The starting design is a 122-residue nanobody directed against a histone acetyltransferase, possibly a single domain of that enzyme.

Target sequence: MKVNIADLHPTQLYLSEKKLQDIQMLYQSAETNQVDPISILAFGDCLLITDGHHRAYQALLAGRDTISAEWDRDGGDELYHLYAQACEERKIYSVFDLEDRILAQDGYEAKWYNWCDGFNQAATLLLKR

Starting nanobody: QVQLVESGGGLVQAGGSLRLSCAASGLTFRFSALGWFRQAPGKEREFVAAIRPTGRADYADSVKGRFTISRDNSKNTQYLQMNSLKPEDTAVYYCAAKPYGLIKSLDSVDYWGQGTQVTVSS

Residues are numbered sequentially along each chain, not by an antibody scheme. All structures here are computed, and so is every verdict on whether a change strengthens, weakens or preserves binding.

CDR3 makes most of the interface. Its Tyr100 hydrogen-bonds to target Thr11 and lies against the helical Leu79, Tyr80 and Tyr83. Binder Lys98, Leu102 and Ser108 gather around Asp51 on a target strand, while binder Asp107 and Asp110 form salt bridges with target Arg55 and Lys19. On the flanks, CDR1 rests on the target helix bearing Asn120 and Thr124, and CDR2 meets the charged target loop from Asp72 to Asp74. Each variant is built on and compared with the reference, the best design so far.

With G101I/K104E/S108Y, the reference is predicted to remain much the better binder. The variant has no reliable pose, so any explanation is an inference from the old contacts. Binder Lys104 pairs with target Glu70, which a glutamate could repel, and tyrosine may be too large for the spot where binder Ser108 hydrogen-bonds to target Asp51.

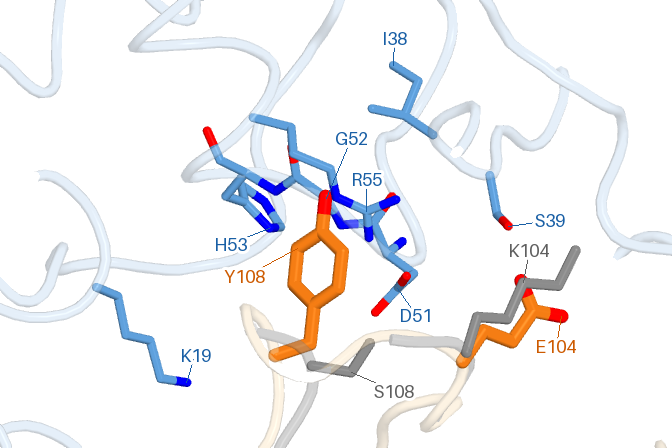
K104E and S108Y laid onto the earlier design's pose near target Ser39, Asp51 and Arg55, with old side chains gray, new ones orange and target residues blue. In every panel, a dashed line is a polar contact in that particular model; the text counts only contacts that most of the models share.

The computed read on F31G/Y111R is probably no real difference in affinity. Glycine gives up binder Phe31's packing on target Asn120 and Thr124, while arginine at 111 trades contact with target Tyr113 for a salt bridge to Glu109. Loss and gain may cancel, or neither may matter much. The reference stays.

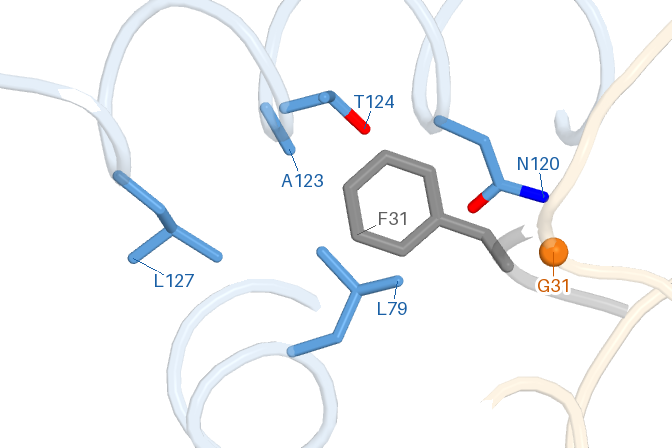
F31G beside target Asn120, Ala123 and Thr124.

G101K/K104T/S105D yields a nanobody predicted to bind far more loosely than the reference. No dependable pose emerges. Threonine cannot reproduce binder Lys104's salt bridge, and aspartate alters a serine that hydrogen-bonds to target Arg55. Lysine may also crowd the place where binder Gly101 grazes target Tyr80.

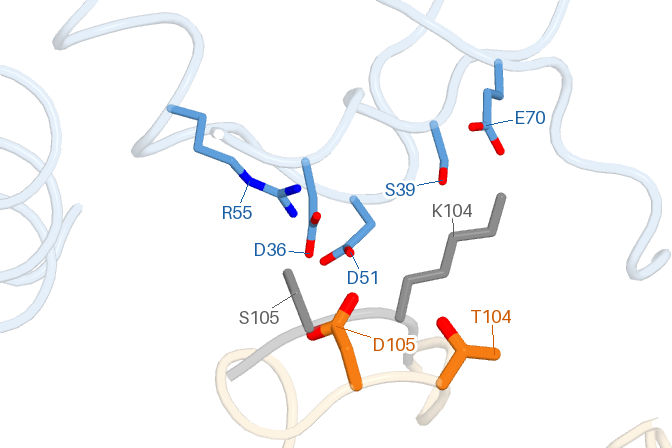
S105D and K104T near target Asp36, Ser39, Arg55 and Glu70.

If F31H/D110W is made, the reference is expected to outperform it by a wide margin. The model cannot place this variant with confidence. Binder Asp110 pairs with target Lys19 and hydrogen-bonds to Tyr108, and a bulky, uncharged tryptophan is a poor substitute for that role, although the histidine may contribute too.

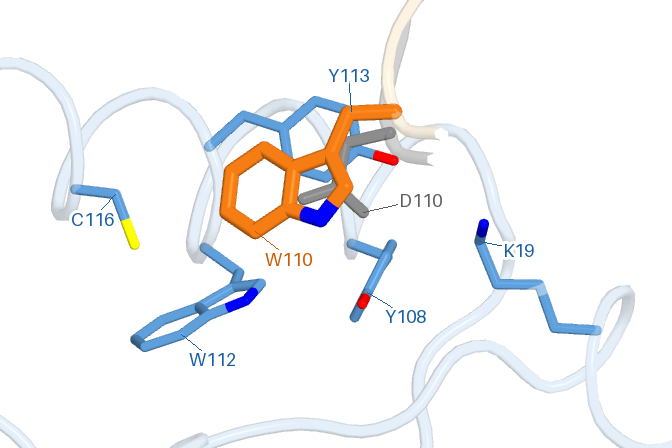
D110W among target Lys19, Tyr108 and Tyr113.

For T28K/F31N/D110L, the prediction is a large loss in affinity. Again the pose is unresolved. Leucine is closer to aspartate in size but offers target Lys19 no charge. The CDR1 replacements also alter the residues that meet target Gln121, Asn120 and Thr124, so the causes cannot be separated.

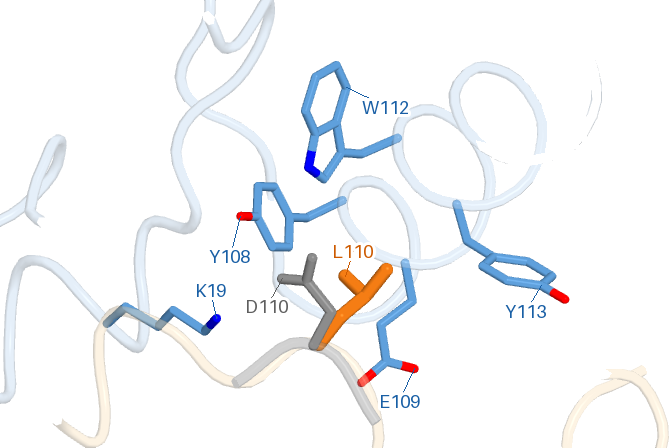
D110L near target Lys19, Tyr108 and Tyr113.

F31W/D110E gives a much looser binder than the reference in the model. It has no trustworthy pose, even though both replacements keep their chemical class. Glutamate's extra methylene may carry the charge out of position between target Lys19 and Tyr108, or the larger ring at binder position 31 may be responsible.

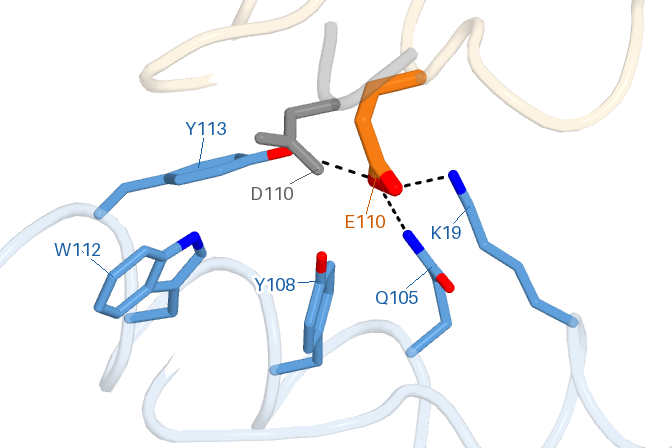
D110E near target Lys19, Gln105 and Tyr108.

With L102V/S108Q/D110N, the reference is predicted to stay far ahead. No settled pose is found. Asparagine keeps binder Asp110's shape without its charge, and the other replacements both alter contacts with target Asp51. The recurring losses suggest that position 110 needs aspartate itself, though it is never replaced alone.

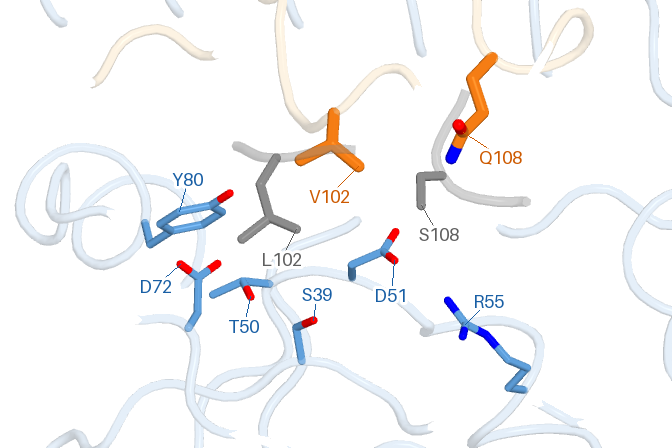
L102V and S108Q around target Thr50, Asp51 and Arg55.

The modelled verdict on L102Y/S105D is a steep fall in affinity. The variant lacks a credible pose. Tyrosine may not fit where binder Leu102 lies against target Asp51. Aspartate at 105 could in principle pair with target Arg55, but it also adds negative charge near target Asp36.

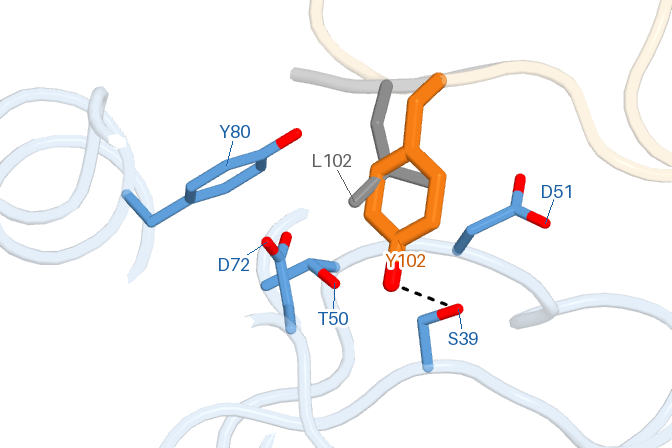
L102Y near target Thr50, Asp51, Asp72 and Tyr80.

F31Y/R52Q/Y100R produces a nanobody predicted to bind much less tightly than the reference. Its placement is uncertain. Arginine puts a flexible, charged chain where binder Tyr100 combines aromatic packing with hydrogen bonds to target Thr11, a plausible cause. Binder Arg52's salt bridge with target Asp72 is removed as well.

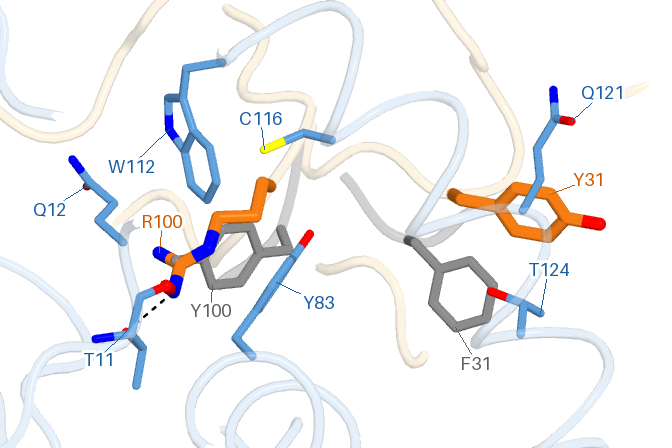
Y100R and F31Y with target Thr11, Tyr83, Trp112 and Thr124.

If P99Y/L102V is made, the variant is predicted to outperform the reference by a wide margin. Binder Pro99 contacts target Cys116 and, through its backbone, Asn120. Tyrosine keeps both, extends along the helix to Tyr113 and Asp117, and hydrogen-bonds to the backbone of Tyr113. Valine at 102 only brushes the target, so the ring's broader coverage is the likelier source of the gain, though it is not tested alone. This variant becomes the reference.

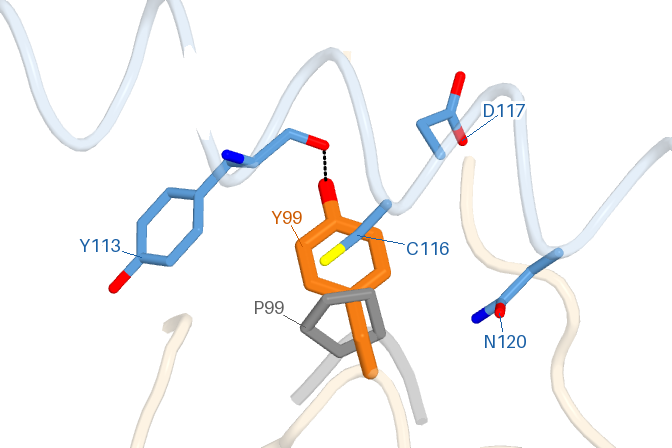
P99Y against target Tyr113, Cys116, Asp117 and Asn120.

The computed read on F31W/S105F/Y111E is probably a loss in affinity. Tryptophan at 31 gains a hydrogen bond to target Thr124 but stops packing on Ala123. Phenylalanine at 105 exchanges what is now a hydrogen bond to target Asp36 for packing, and glutamate at 111 nearly loses touch with target Tyr113. Binder Lys98 also loses its bond to the backbone of target Thr50. The added contacts apparently do not make up for these losses.

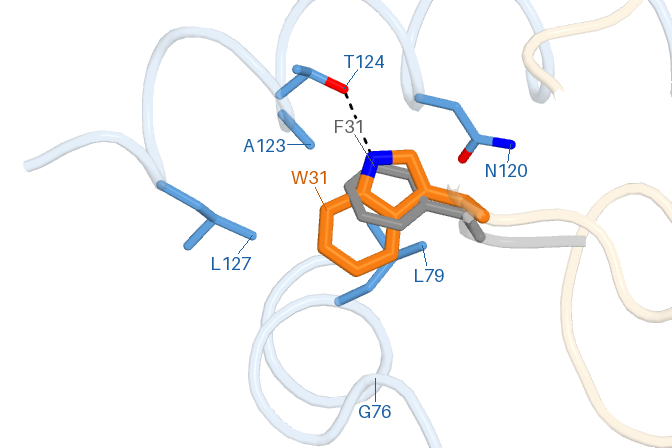
F31W near target Leu79, Asn120, Thr124 and Leu127.

G101R/D107E gives a far weaker predicted binder than the reference. No convincing pose remains. Binder Asp107 sits against target Ile23, pairs with Arg55 and bonds through its backbone to Lys19, an arrangement that a longer acid might disturb. Arginine is also the third large residue at binder position 101 to accompany such a loss, hinting at limited room.

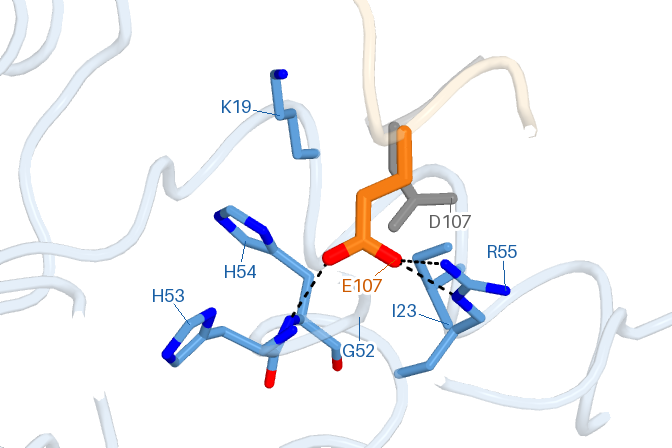
D107E among target Lys19, Ile23 and Arg55.

With R30E/R52S/R56Y, the reference is predicted to be outperformed. The binder gives up its arginine salt bridges to target Asp72 and Asp74. Instead, Ser52 and the backbone of Thr54 hydrogen-bond to Asp74, and Tyr56 lies against target Arg73. Position 30 makes little contact before or after. Short polar groups and a ring may suit this mixed-charge loop better than long, positive side chains. The variant takes over as the reference.

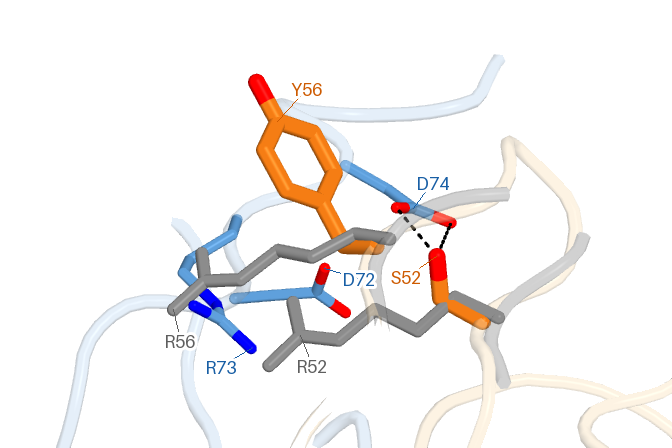
R52S and R56Y at target Asp72, Arg73 and Asp74.

For F31D/D107G, the model points to a large drop in affinity. It offers no firm pose. Glycine removes binder Asp107's salt bridge and side-chain packing, while aspartate at 31 brings charge to a partly hydrophobic patch around target Leu79 and Ala123. Either could be costly.

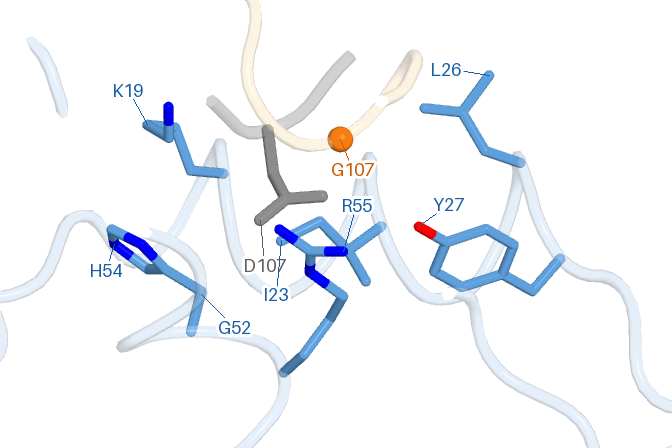
D107G near target Lys19, Ile23 and Arg55.

A33P/A57T/K104S yields a tighter predicted binder than the reference. Serine at 104 swaps the salt bridge with target Glu70 for hydrogen bonds to Asp51 and Arg55, and binder Val102 gains a backbone pairing with target Thr50. Binder Thr57 bonds through its backbone to target Arg73, which also forms a salt bridge with binder Asp58. Binder Pro33 makes no lasting contact. Both loops seem better seated, though the credit cannot be divided, and all three replacements enter the reference.

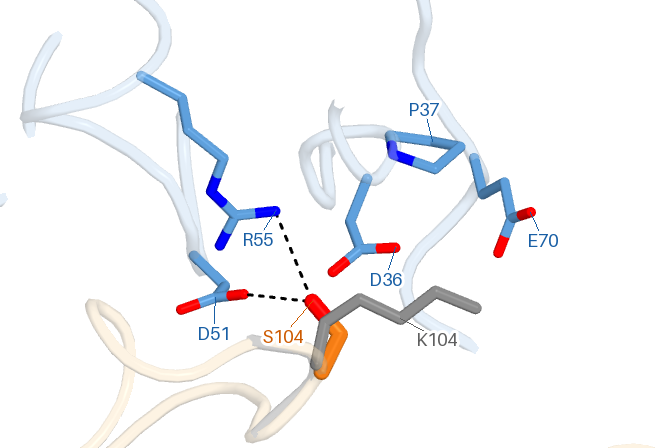
K104S near target Asp51, Arg55 and Glu70.

If F31Y/S104K/S108D is made, the reference is expected to remain much the stronger binder. Tyrosine at 31 adds hydrogen bonds to the target helix, but lysine at 104 loses the serine's bonds to target Asp51 and Arg55. Aspartate at 108 pairs with Arg55 while pressing close to the like-charged Asp51. That repulsion and the lost bonds plausibly outweigh the additions.

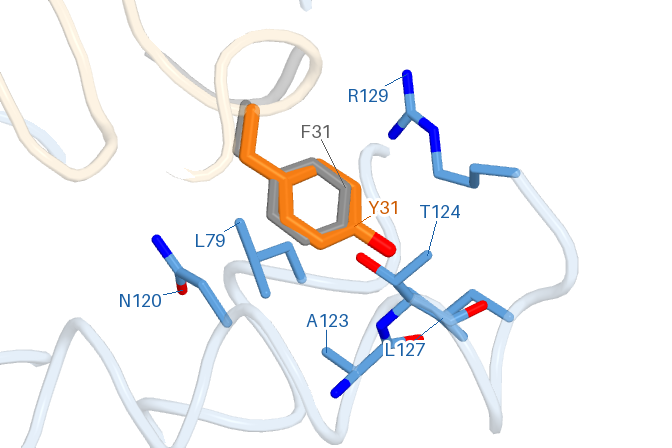
F31Y beside target Ala123, Thr124 and Arg129.

The computed read on S52N/P53Q/Y99D is probably weaker binding. Aspartate at 99 keeps the contacts with target Cys116 and Asn120 but loses those with Tyr113 and Asp117. Asparagine at 52 drops the hydrogen bond to target Asp74, and binder Thr57 and Asp58 lose their links to target Arg73. A new bond from binder Gln53 to target Asp77 does not appear to compensate.

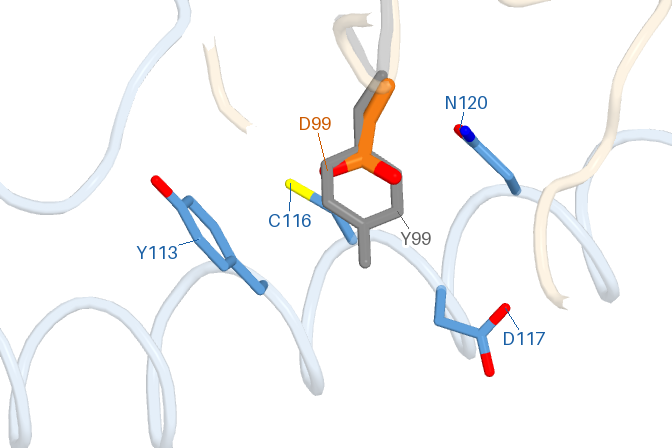
Y99D near target Tyr113, Cys116 and Asp117.

The best design overall carries R30E/A33P/R52S/R56Y/A57T/P99Y/L102V/K104S. Its interface is modelled with confidence, and it is predicted to bind far better than the starting nanobody.

Final sequence: QVQLVESGGGLVQAGGSLRLSCAASGLTFEFSPLGWFRQAPGKEREFVAAISPTGYTDYADSVKGRFTISRDNSKNTQYLQMNSLKPEDTAVYYCAAKYYGVISSLDSVDYWGQGTQVTVSS

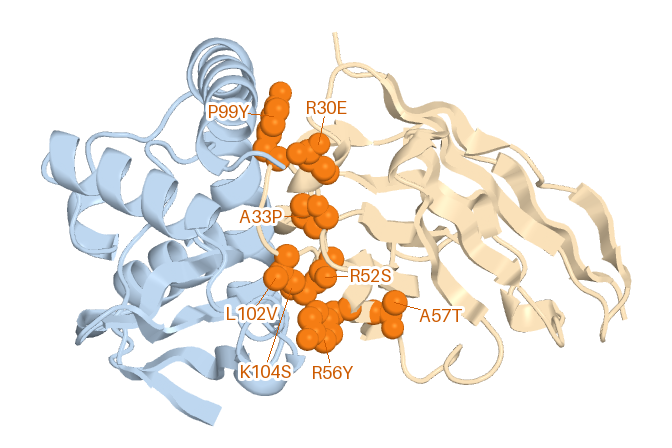
The final complex, with the target pale blue, the binder pale orange and side chains that differ from the start as orange spheres.

The predictions favor a binder anchored by CDR3, with the caveat that every replacement was tested alongside others. They favor tyrosine at binder position 99, along the target helix from Tyr113 to Asn120, and at 100, against target Thr11, Tyr80, Tyr83 and Trp112. Aspartates at binder positions 107 and 110 suit target Arg55 and Lys19, and even variants with glutamate there fare badly. Around target Asp51, the preferred binder residues are Lys98 for charge pairing and otherwise compact ones: Gly101, Val102, and serines at 104, 105 and 108.

At the target loop from Asp72 to Asp74, the models prefer binder Ser52, Tyr56 and Thr57, with Asp58 retained, to the original arginine-rich surface. Phenylalanine serves at binder position 31, although a variant with glycine there holds level. The main things to avoid are bulk in the compact part of CDR3, an acid close to target Asp51, and replacement of the anchoring tyrosines or aspartates.